# Side-chain changes in a nanobody designed against a polymerase beta nucleotidyltransferase domain-containing protein

Target, from [Limnothrix rosea] IAM M-220: MSLDSTQLYERLATSKDLISDFCRNWQITQLAIFGSVLRNDFRSDSDVDFLIVLSDNTHLSFSEFLDLEEQLSNLVKRDVDIIFVNDLERSENWIRRKHILETATVIYES

Starting nanobody binder (numbered sequentially along the chain): QVQLVESGGGLVQVGGSLRLSCVVSGSDVYINNIGWYRQAPGKRREMVADIIGKKNIDYAGSVKGRFTISRDNAKKTSYLQMNNVKPEDTGVYYCRLLHGGDYWGQGTQVTVSS

Computed backbone of the complex, before any changes:
Amino acid sequence: MSLDSTQLYERLATSKDLISDFCRNWQITQLAIFGSVLRNDFRSDSDVDFLIVLSDNTHLSFSEFLDLEEQLSNLVKRDVDIIFVNDLERSENWIRRKHILETATVIYES
Amino acid sequence: QVQLVESGGGLVQVGGSLRLSCVVSGSDVYINNIGWYRQAPGKRREMVADIIGKKNIDYAGSVKGRFTISRDNAKKTSYLQMNNVKPEDTGVYYCRLLHGGDYWGQGTQVTVSS
Repeated sequence: MSLDSTQLYERLATSKDLISDFCRNWQITQLAIFGSVLRNDFRSDSDVDFLIVLSDNTHLSFSEFLDLEEQLSNLVKRDVDIIFVNDLERSENWIRRKHILETATVIYES
Repeated sequence: QVQLVESGGGLVQVGGSLRLSCVVSGSDVYINNIGWYRQAPGKRREMVADIIGKKNIDYAGSVKGRFTISRDNAKKTSYLQMNNVKPEDTGVYYCRLLHGGDYWGQGTQVTVSS
């Protein structure tokens, strides 16, 4: 499957510059997408699945996590599902972990 | 510090149902990545179910269709609904939180009687 950059950002309803600004404001060092947004079964009511790497020693409070989630949702005009890579890497479900990491597309890297 | 306490275990008849709870306490914690594990005597601890993020839920093949994991972030609580239980489901059930670290509860015993 080959989804070009223009098609991807049309699905995300945002721009590379807005994504970059968001990531810098939140000290995100890598942002990737996975799941249906990258596939042909992506629908008008689909959410967008994100993988996030935060800078070292960055911790989010519960309220900050909710703010990040809301801001990212507003950015892409859809519900979002956020997985932090550090937590995914500790999951014992290696089949799910491998699938997510191998199918993800990096859209921001600092 | 972060603390996890399981409850709801006990004796249940084959084919019956039981609901386990895991209450997470600690300042500034959220339960976005939570799971349930179990250990029978003399066996390794095995994953039963987990949630990673909002919607990435997985189950062990042996419990799929019978058990349901859920959580309530406002109450900092995860639930494991166990339906149509089998003797193989007997064991100590633990919750596990991934939140910058790896945290485990003390466990709650489930015993399925025939």

All structures and effects on binding described here are computed predictions, not laboratory measurements.

## 1. Ile52→Tyr and Lys54→Arg

In the binder's CDR2, Ile52 rests against target Ile83 and Arg96. Lys54 forms a salt bridge with target Glu69, hydrogen-bonds to the backbone of Val80 and contacts Asp81. The mutant's predicted interaction loses strength against the starting sequence, which remains the parent sequence. No reliable pose emerges. Either larger side chain might crowd the target's strand, but their effects cannot be separated.

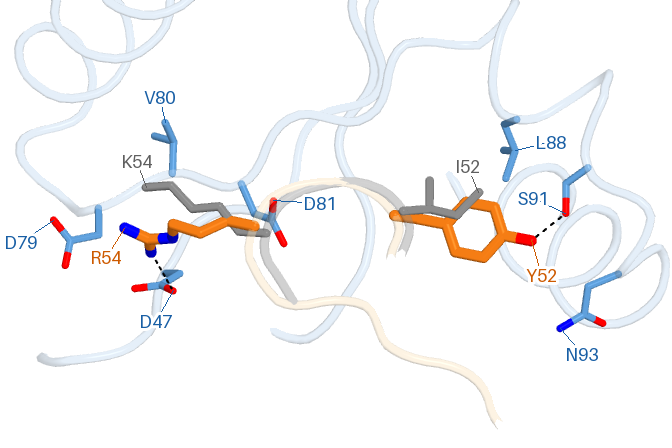
Ile52→Tyr and Lys54→Arg, with old side chains in gray, new ones in orange and target residues, including Val80, Asp81 and Leu88, in blue. Dashes in these pictures mark polar contacts in a single prediction; the text counts only contacts that most of the models share.

## 2. Asn56→Leu and His99→Asn

Asn56 in CDR2 hydrogen-bonds to target Asp81 and Arg96, while His99 in CDR3 grazes target Asp87. These changes yield a binder predicted to be tighter, and both are carried forward. Leu56 lies against target Ile83 and Arg96, and Asn99 still only grazes Asp87, while binder Asn32, Lys55 and Leu98 lose some contact. Covering hydrophobic Ile83 with leucine plausibly explains the gain, although neither change is tested alone.

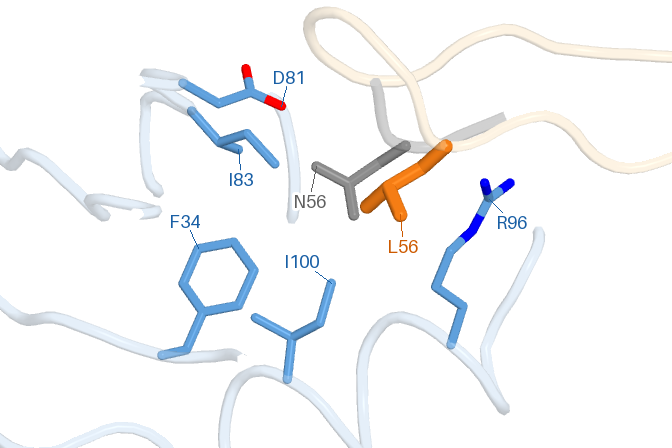
Asn56→Leu near target Asp81, Ile83, Arg96 and Ile100.

## 3. Tyr30→Thr and Ile57→Leu

Tyr30 in CDR1 sits against Phe62 and Phe65 on a target helix, and Ile57 in CDR2 brushes target Arg96. With these changes, the modelled binder appears to bind less tightly, and the parent sequence is kept. Both new residues retain the same partners. Threonine probably covers the phenylalanines less fully than an aromatic ring does, though Leu57 may also contribute.

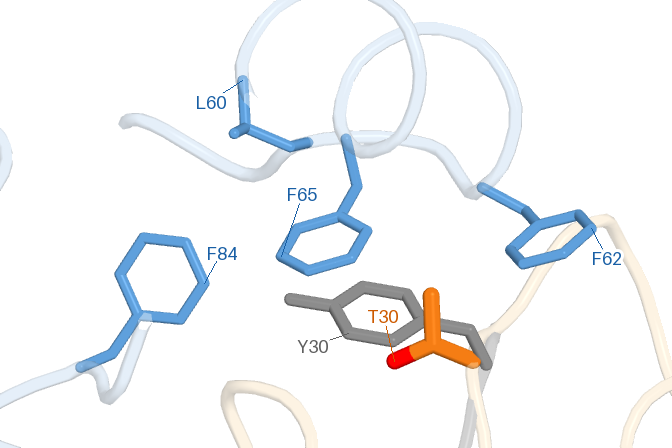
Tyr30→Thr beside target Phe62 and Phe65.

## 4. Leu56→Lys and Asp58→Pro

Within CDR2, Leu56 contacts target Ile83 and Arg96, and Asp58 hydrogen-bonds to target Asn93. After these changes, the binder is expected to bind much more loosely, and both are discarded. The complex cannot be modelled with confidence. Lysine would bring positive charge beside a hydrophobic residue and an arginine, while proline could distort the binder's backbone. Either might be responsible.

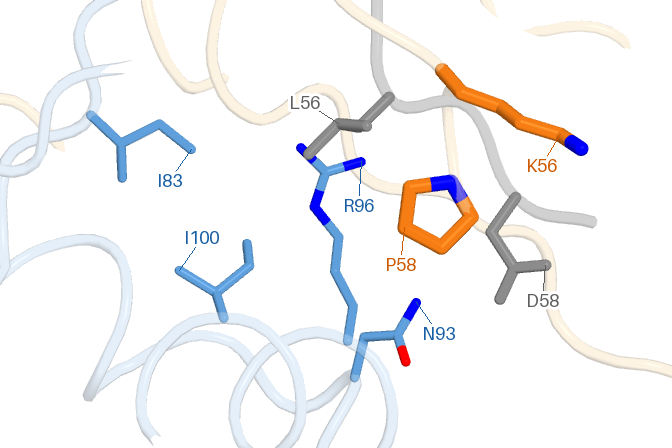
Leu56→Lys and Asp58→Pro near target Ile83, Asn93 and Arg96.

## 5. Asp58→Glu

This change lengthens the CDR2 side chain that hydrogen-bonds to target Asn93. It appears to have essentially no effect on predicted binding and is not retained. Glu58 leans on target Arg96 instead. Binder Leu98 and Gly100 gain contacts, while binder Leu56 leaves target Arg96 and the binder's own Arg96 loses its salt bridge to target Glu92. These shifts may offset one another.

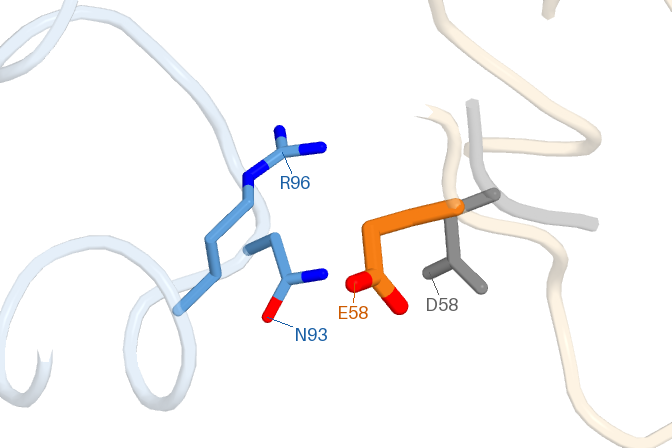
Asp58→Glu with target Asn93 and Arg96.

## 6. Gly53→Arg

Gly53 in CDR2 lies just within reach of Asp81 and Ile83 on a target strand. The mutant's computed interaction is far weaker than that of the parent sequence, which stands. No dependable binding mode is found. Although arginine could in principle pair with Asp81, there may be no room for it, or the loop may need a backbone shape that glycine permits.

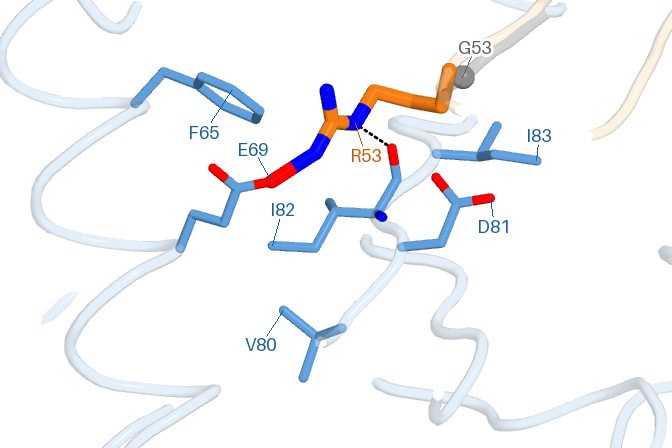
Gly53→Arg beside target Asp81, Ile82 and Ile83.

## 7. Tyr30→Asp

This change puts a short acid in place of the CDR1 ring that meets target Phe62 and Phe65. It yields a binder predicted to be much looser and is dropped. The mutant's placement on the target is uncertain. Aspartate would cover little of this hydrophobic patch and be costly to bury. Together with the threonine mutant, this suggests a preference for a large, mostly nonpolar side chain.

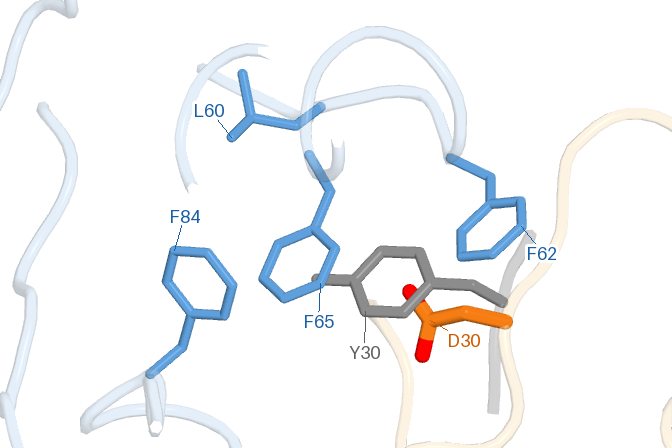
Tyr30→Asp facing target Phe62 and Phe65.

## 8. Gly100→Ala

Gly100 in CDR3 hydrogen-bonds through its backbone to target Asp87. With alanine here, the modelled binder appears to bind about as tightly, and the parent sequence is unchanged. Ala100 only skims target Leu60 and Asp87, and the salt bridge from binder Arg96 to target Glu92 disappears. A methyl group seems to fit without adding useful contact.

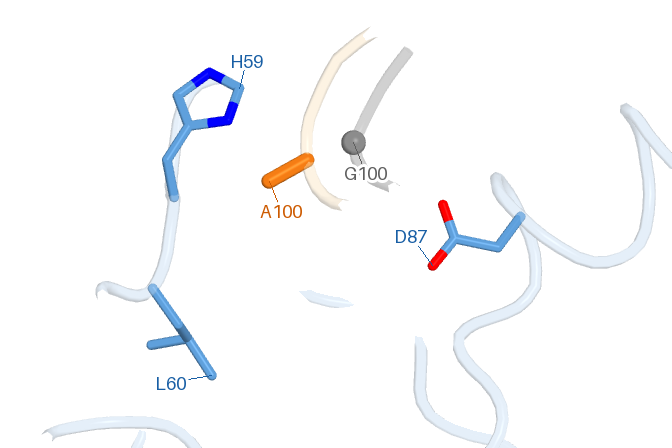
Gly100→Ala near target His59, Leu60 and Asp87.

## 9. Asp28→Leu

Asp28 in CDR1 rests on Ser61 in a target loop. After this change, the binder is expected to bind much as before, so aspartate stays. Leu28 contacts target Phe62 and binder Asp58 settles against target Asn93, but binder Gly100 loses its hydrogen bond to target Asp87. Tolerance of such different side chains suggests that position 28 is peripheral.

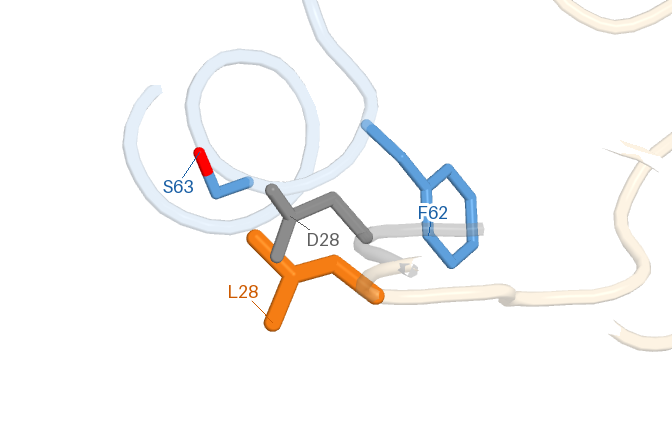
Asp28→Leu near target Phe62 and Ser63, with the old binder superimposed on the new pose.

## 10. Gly101→Asp

Gly101 in CDR3 makes only glancing contact with target Arg90. The change appears to improve predicted binding, and this mutant becomes the parent sequence. Asp101 itself merely brushes target His59 and Arg90. However, binder Leu98 regains contact with target Asp87, and the backbone of binder Gly100 hydrogen-bonds to target Arg90. The benefit may be indirect, with a less flexible residue steadying the loop.

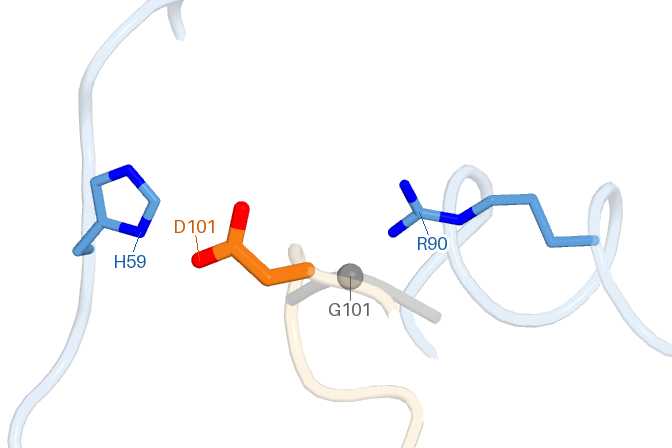
Gly101→Asp near target His59 and Arg90.

## 11. Asp28→Gly and Gly53→Asn

Asp28 in CDR1 now lightly touches target Ser61 and Phe62, while Gly53 in CDR2 skirts target Asp81, Ile82 and Ile83. The mutant's predicted interaction loses a great deal of strength, and neither change is kept. The pose is unresolved. Because position 28 tolerates leucine and position 53 fares badly with arginine, Asn53 is the likelier cause, though Gly28 cannot be excluded.

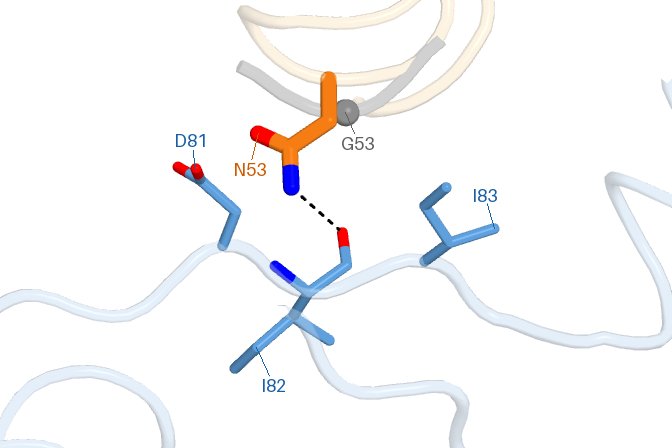
Gly53→Asn beside target Asp81, Ile82 and Ile83.

## 12. Asp50→His

Asp50 in CDR2 forms a salt bridge with target Arg96. Histidine here yields a far looser binder in the prediction, so the parent sequence is retained. No trustworthy complex is obtained. The bulkier, largely uncharged ring probably leaves the target's arginine without its acidic partner and may also crowd it.

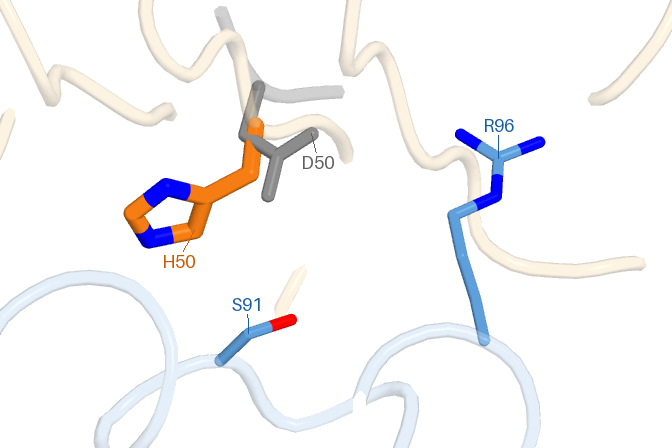
Asp50→His with target Ser91 and Arg96.

## 13. Arg96→Tyr

The binder's Arg96, in CDR3, hydrogen-bonds to the backbone of target Arg90 and forms a salt bridge with target Glu92. With this change, the modelled binder appears to bind less tightly, and arginine is kept. Tyr96 makes neither interaction and only grazes Arg90. Its rigid, neutral ring seems a poor substitute for a long hydrogen-bond donor.

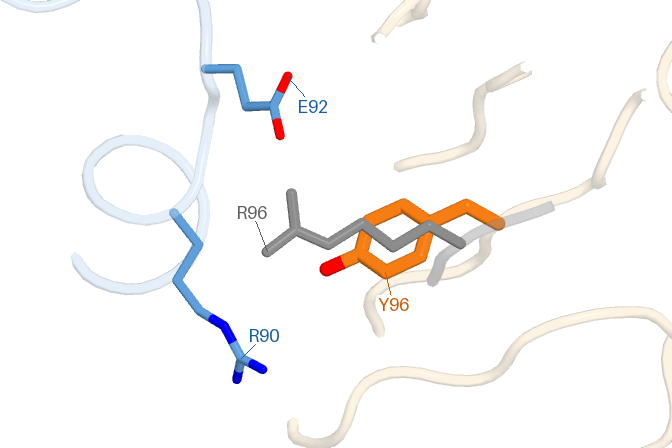
Binder Arg96→Tyr near target Arg90 and Glu92.

## 14. Asn33→Ala

Asn33 in CDR1 lies against Asp87 on a target helix and hydrogen-bonds to it. After this change, the binder is expected to bind more tightly, and the mutant becomes the parent sequence. Ala33 still touches Asp87, although binder Leu98 and Gly100 lose their contacts with it. Binder Tyr30, Asn32 and Asp50 gain contacts with target Ser61, Phe65 and Ser91, respectively. The smaller side chain may let the surfaces settle together, outweighing the lost hydrogen bond.

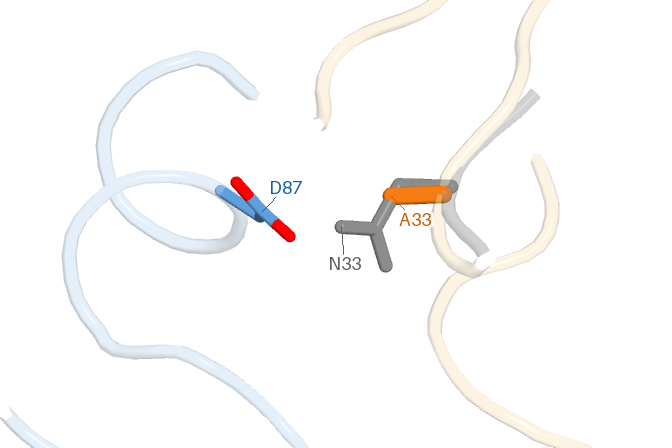
Asn33→Ala beside target Asp87.

## 15. Arg96→Lys

This change preserves the charge of the CDR3 residue that engages target Glu92 and the backbone of target Arg90. It appears to impair predicted binding and is not adopted. Lys96 finds no stable partner. Binder Asn32 and Lys55 gain contacts, but binder Asp28 and Tyr30 leave target Ser61, and binder Tyr37 leaves target Glu92. As with tyrosine, the reach and hydrogen-bonding geometry of arginine seem hard to replace.

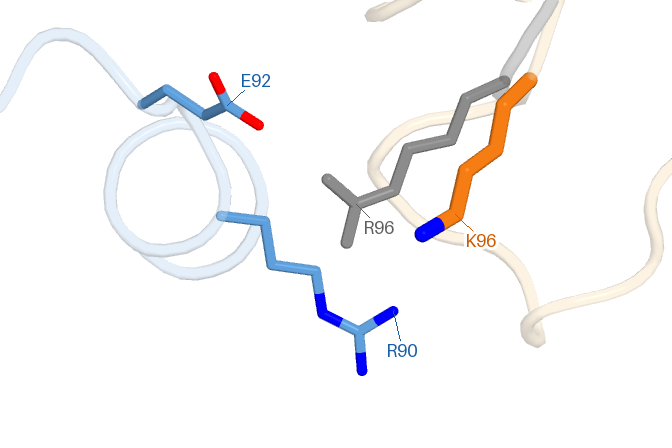
Binder Arg96→Lys near target Arg90 and Glu92.

## 16. Asp101→Leu

Asp101 in CDR3 sits at the fringe of target His59 and Arg90. The mutant's predicted interaction roughly keeps the strength of the parent sequence, which stays in place. Leu101 has no persistent target contact. Around target Glu92, binder Tyr37 gains a hydrogen bond, binder Met47 loses contact and the like charge of binder Asp50 draws close. Since leucine serves about as well, aspartate's advantage over glycine probably does not depend on charge.

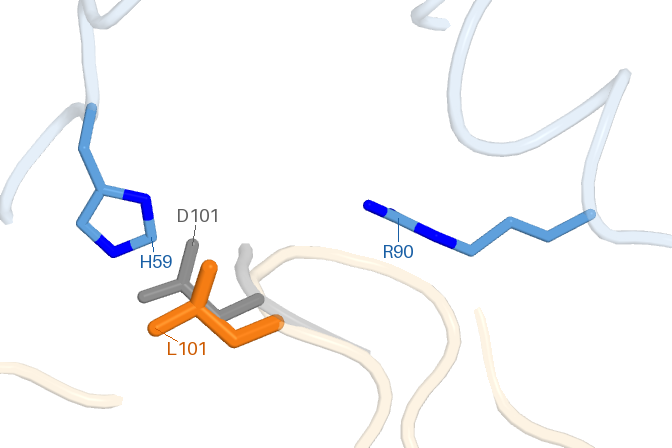
Asp101→Leu near target His59 and Arg90.

## 17. Asp58→Ser

Asp58 in CDR2 rests against target Asn93 and hydrogen-bonds to it. Serine yields a binder predicted to be about equivalent and is not carried forward. Ser58 preserves both interactions, suggesting that negative charge is unnecessary here. Binder Leu56 gains contacts with target Phe34 and Arg96, while binder Arg96 loses its salt bridge to target Glu92.

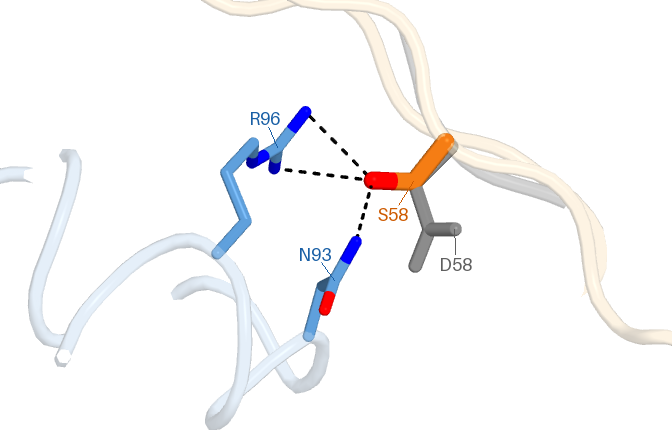
Asp58→Ser with target Asn93 and Arg96.

## 18. Ala33→Asn and Asp58→Glu

Ala33 in CDR1 touches target Asp87, and Asp58 in CDR2 engages target Asn93. With these changes, the modelled binder appears to bind far less tightly, and both are discarded. Asn33 restores its hydrogen bond to Asp87, and Glu58 shifts to target Arg96. Binder Leu98 and Gly100 return to Asp87, but binder Tyr30, Asp50 and Ile52 lose contacts with target Ser61, Ser91 and Leu88, respectively. The earlier single mutants point to Asn33 as a contributor, though the size of the loss may reflect the combination.

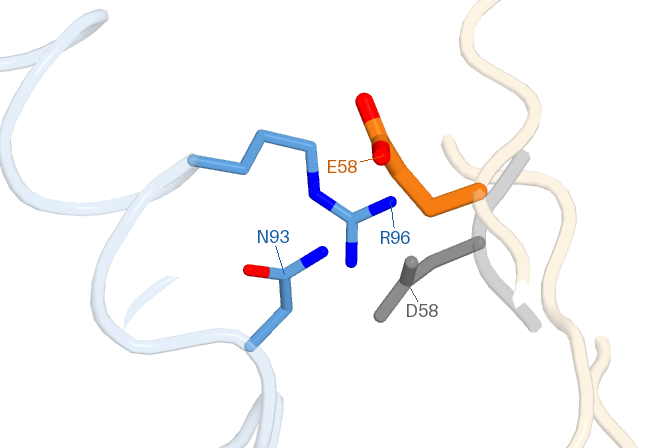
Asp58→Glu near target Asn93 and Arg96.

## Final design

The best design carries Asn33→Ala, Asn56→Leu, His99→Asn and Gly101→Asp. It is predicted to bind far better than the starting nanobody, with a confidently modelled interface.

Final sequence: QVQLVESGGGLVQVGGSLRLSCVVSGSDVYINAIGWYRQAPGKRREMVADIIGKKLIDYAGSVKGRFTISRDNAKKTSYLQMNNVKPEDTGVYYCRLLNGDDYWGQGTQVTVSS

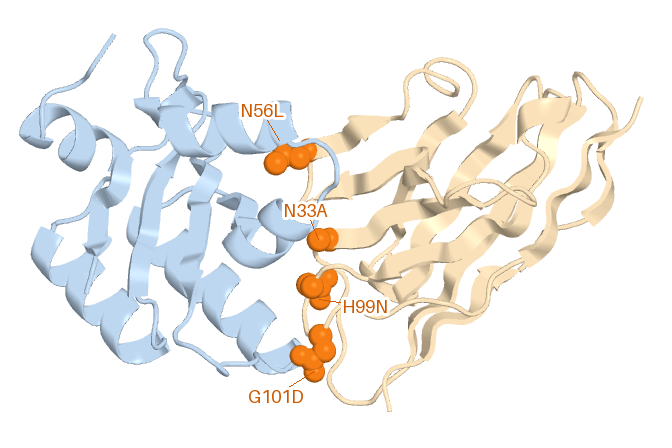
The final complex, with the target in pale blue, the binder in pale orange and side chains that differ from the start as orange spheres.

## What the predictions favor

The predictions favor nonpolar cover for the target's hydrophobic patches. Binder Tyr30 provides an aromatic ring for target Phe62 and Phe65, while binder Ile52 and Leu56 flank target Ile83 and reach Leu88 and Ile100, respectively. The evidence for these aliphatic residues comes only from paired changes. Small residues are preferred at close approaches: glycine at binder position 53, and alanine rather than asparagine at position 33.

The favored design also matches the target's charges. Binder Asp50 pairs with target Arg96, and binder Lys54 and Lys55 meet target Glu69, Asp47 and Asp49, although neither lysine is tested alone. Binder Arg96 engages target Arg90 and Glu92, and its value probably extends beyond the salt bridge, which several mutants lose at no apparent net cost. Binder positions 28, 58 and 100 accept some variation, and position 101 does better with aspartate or leucine than with glycine.

The predictions argue against a short acid at binder position 30, bulk at 53, removal of the acid at 50, and replacement of arginine at 96, even by lysine.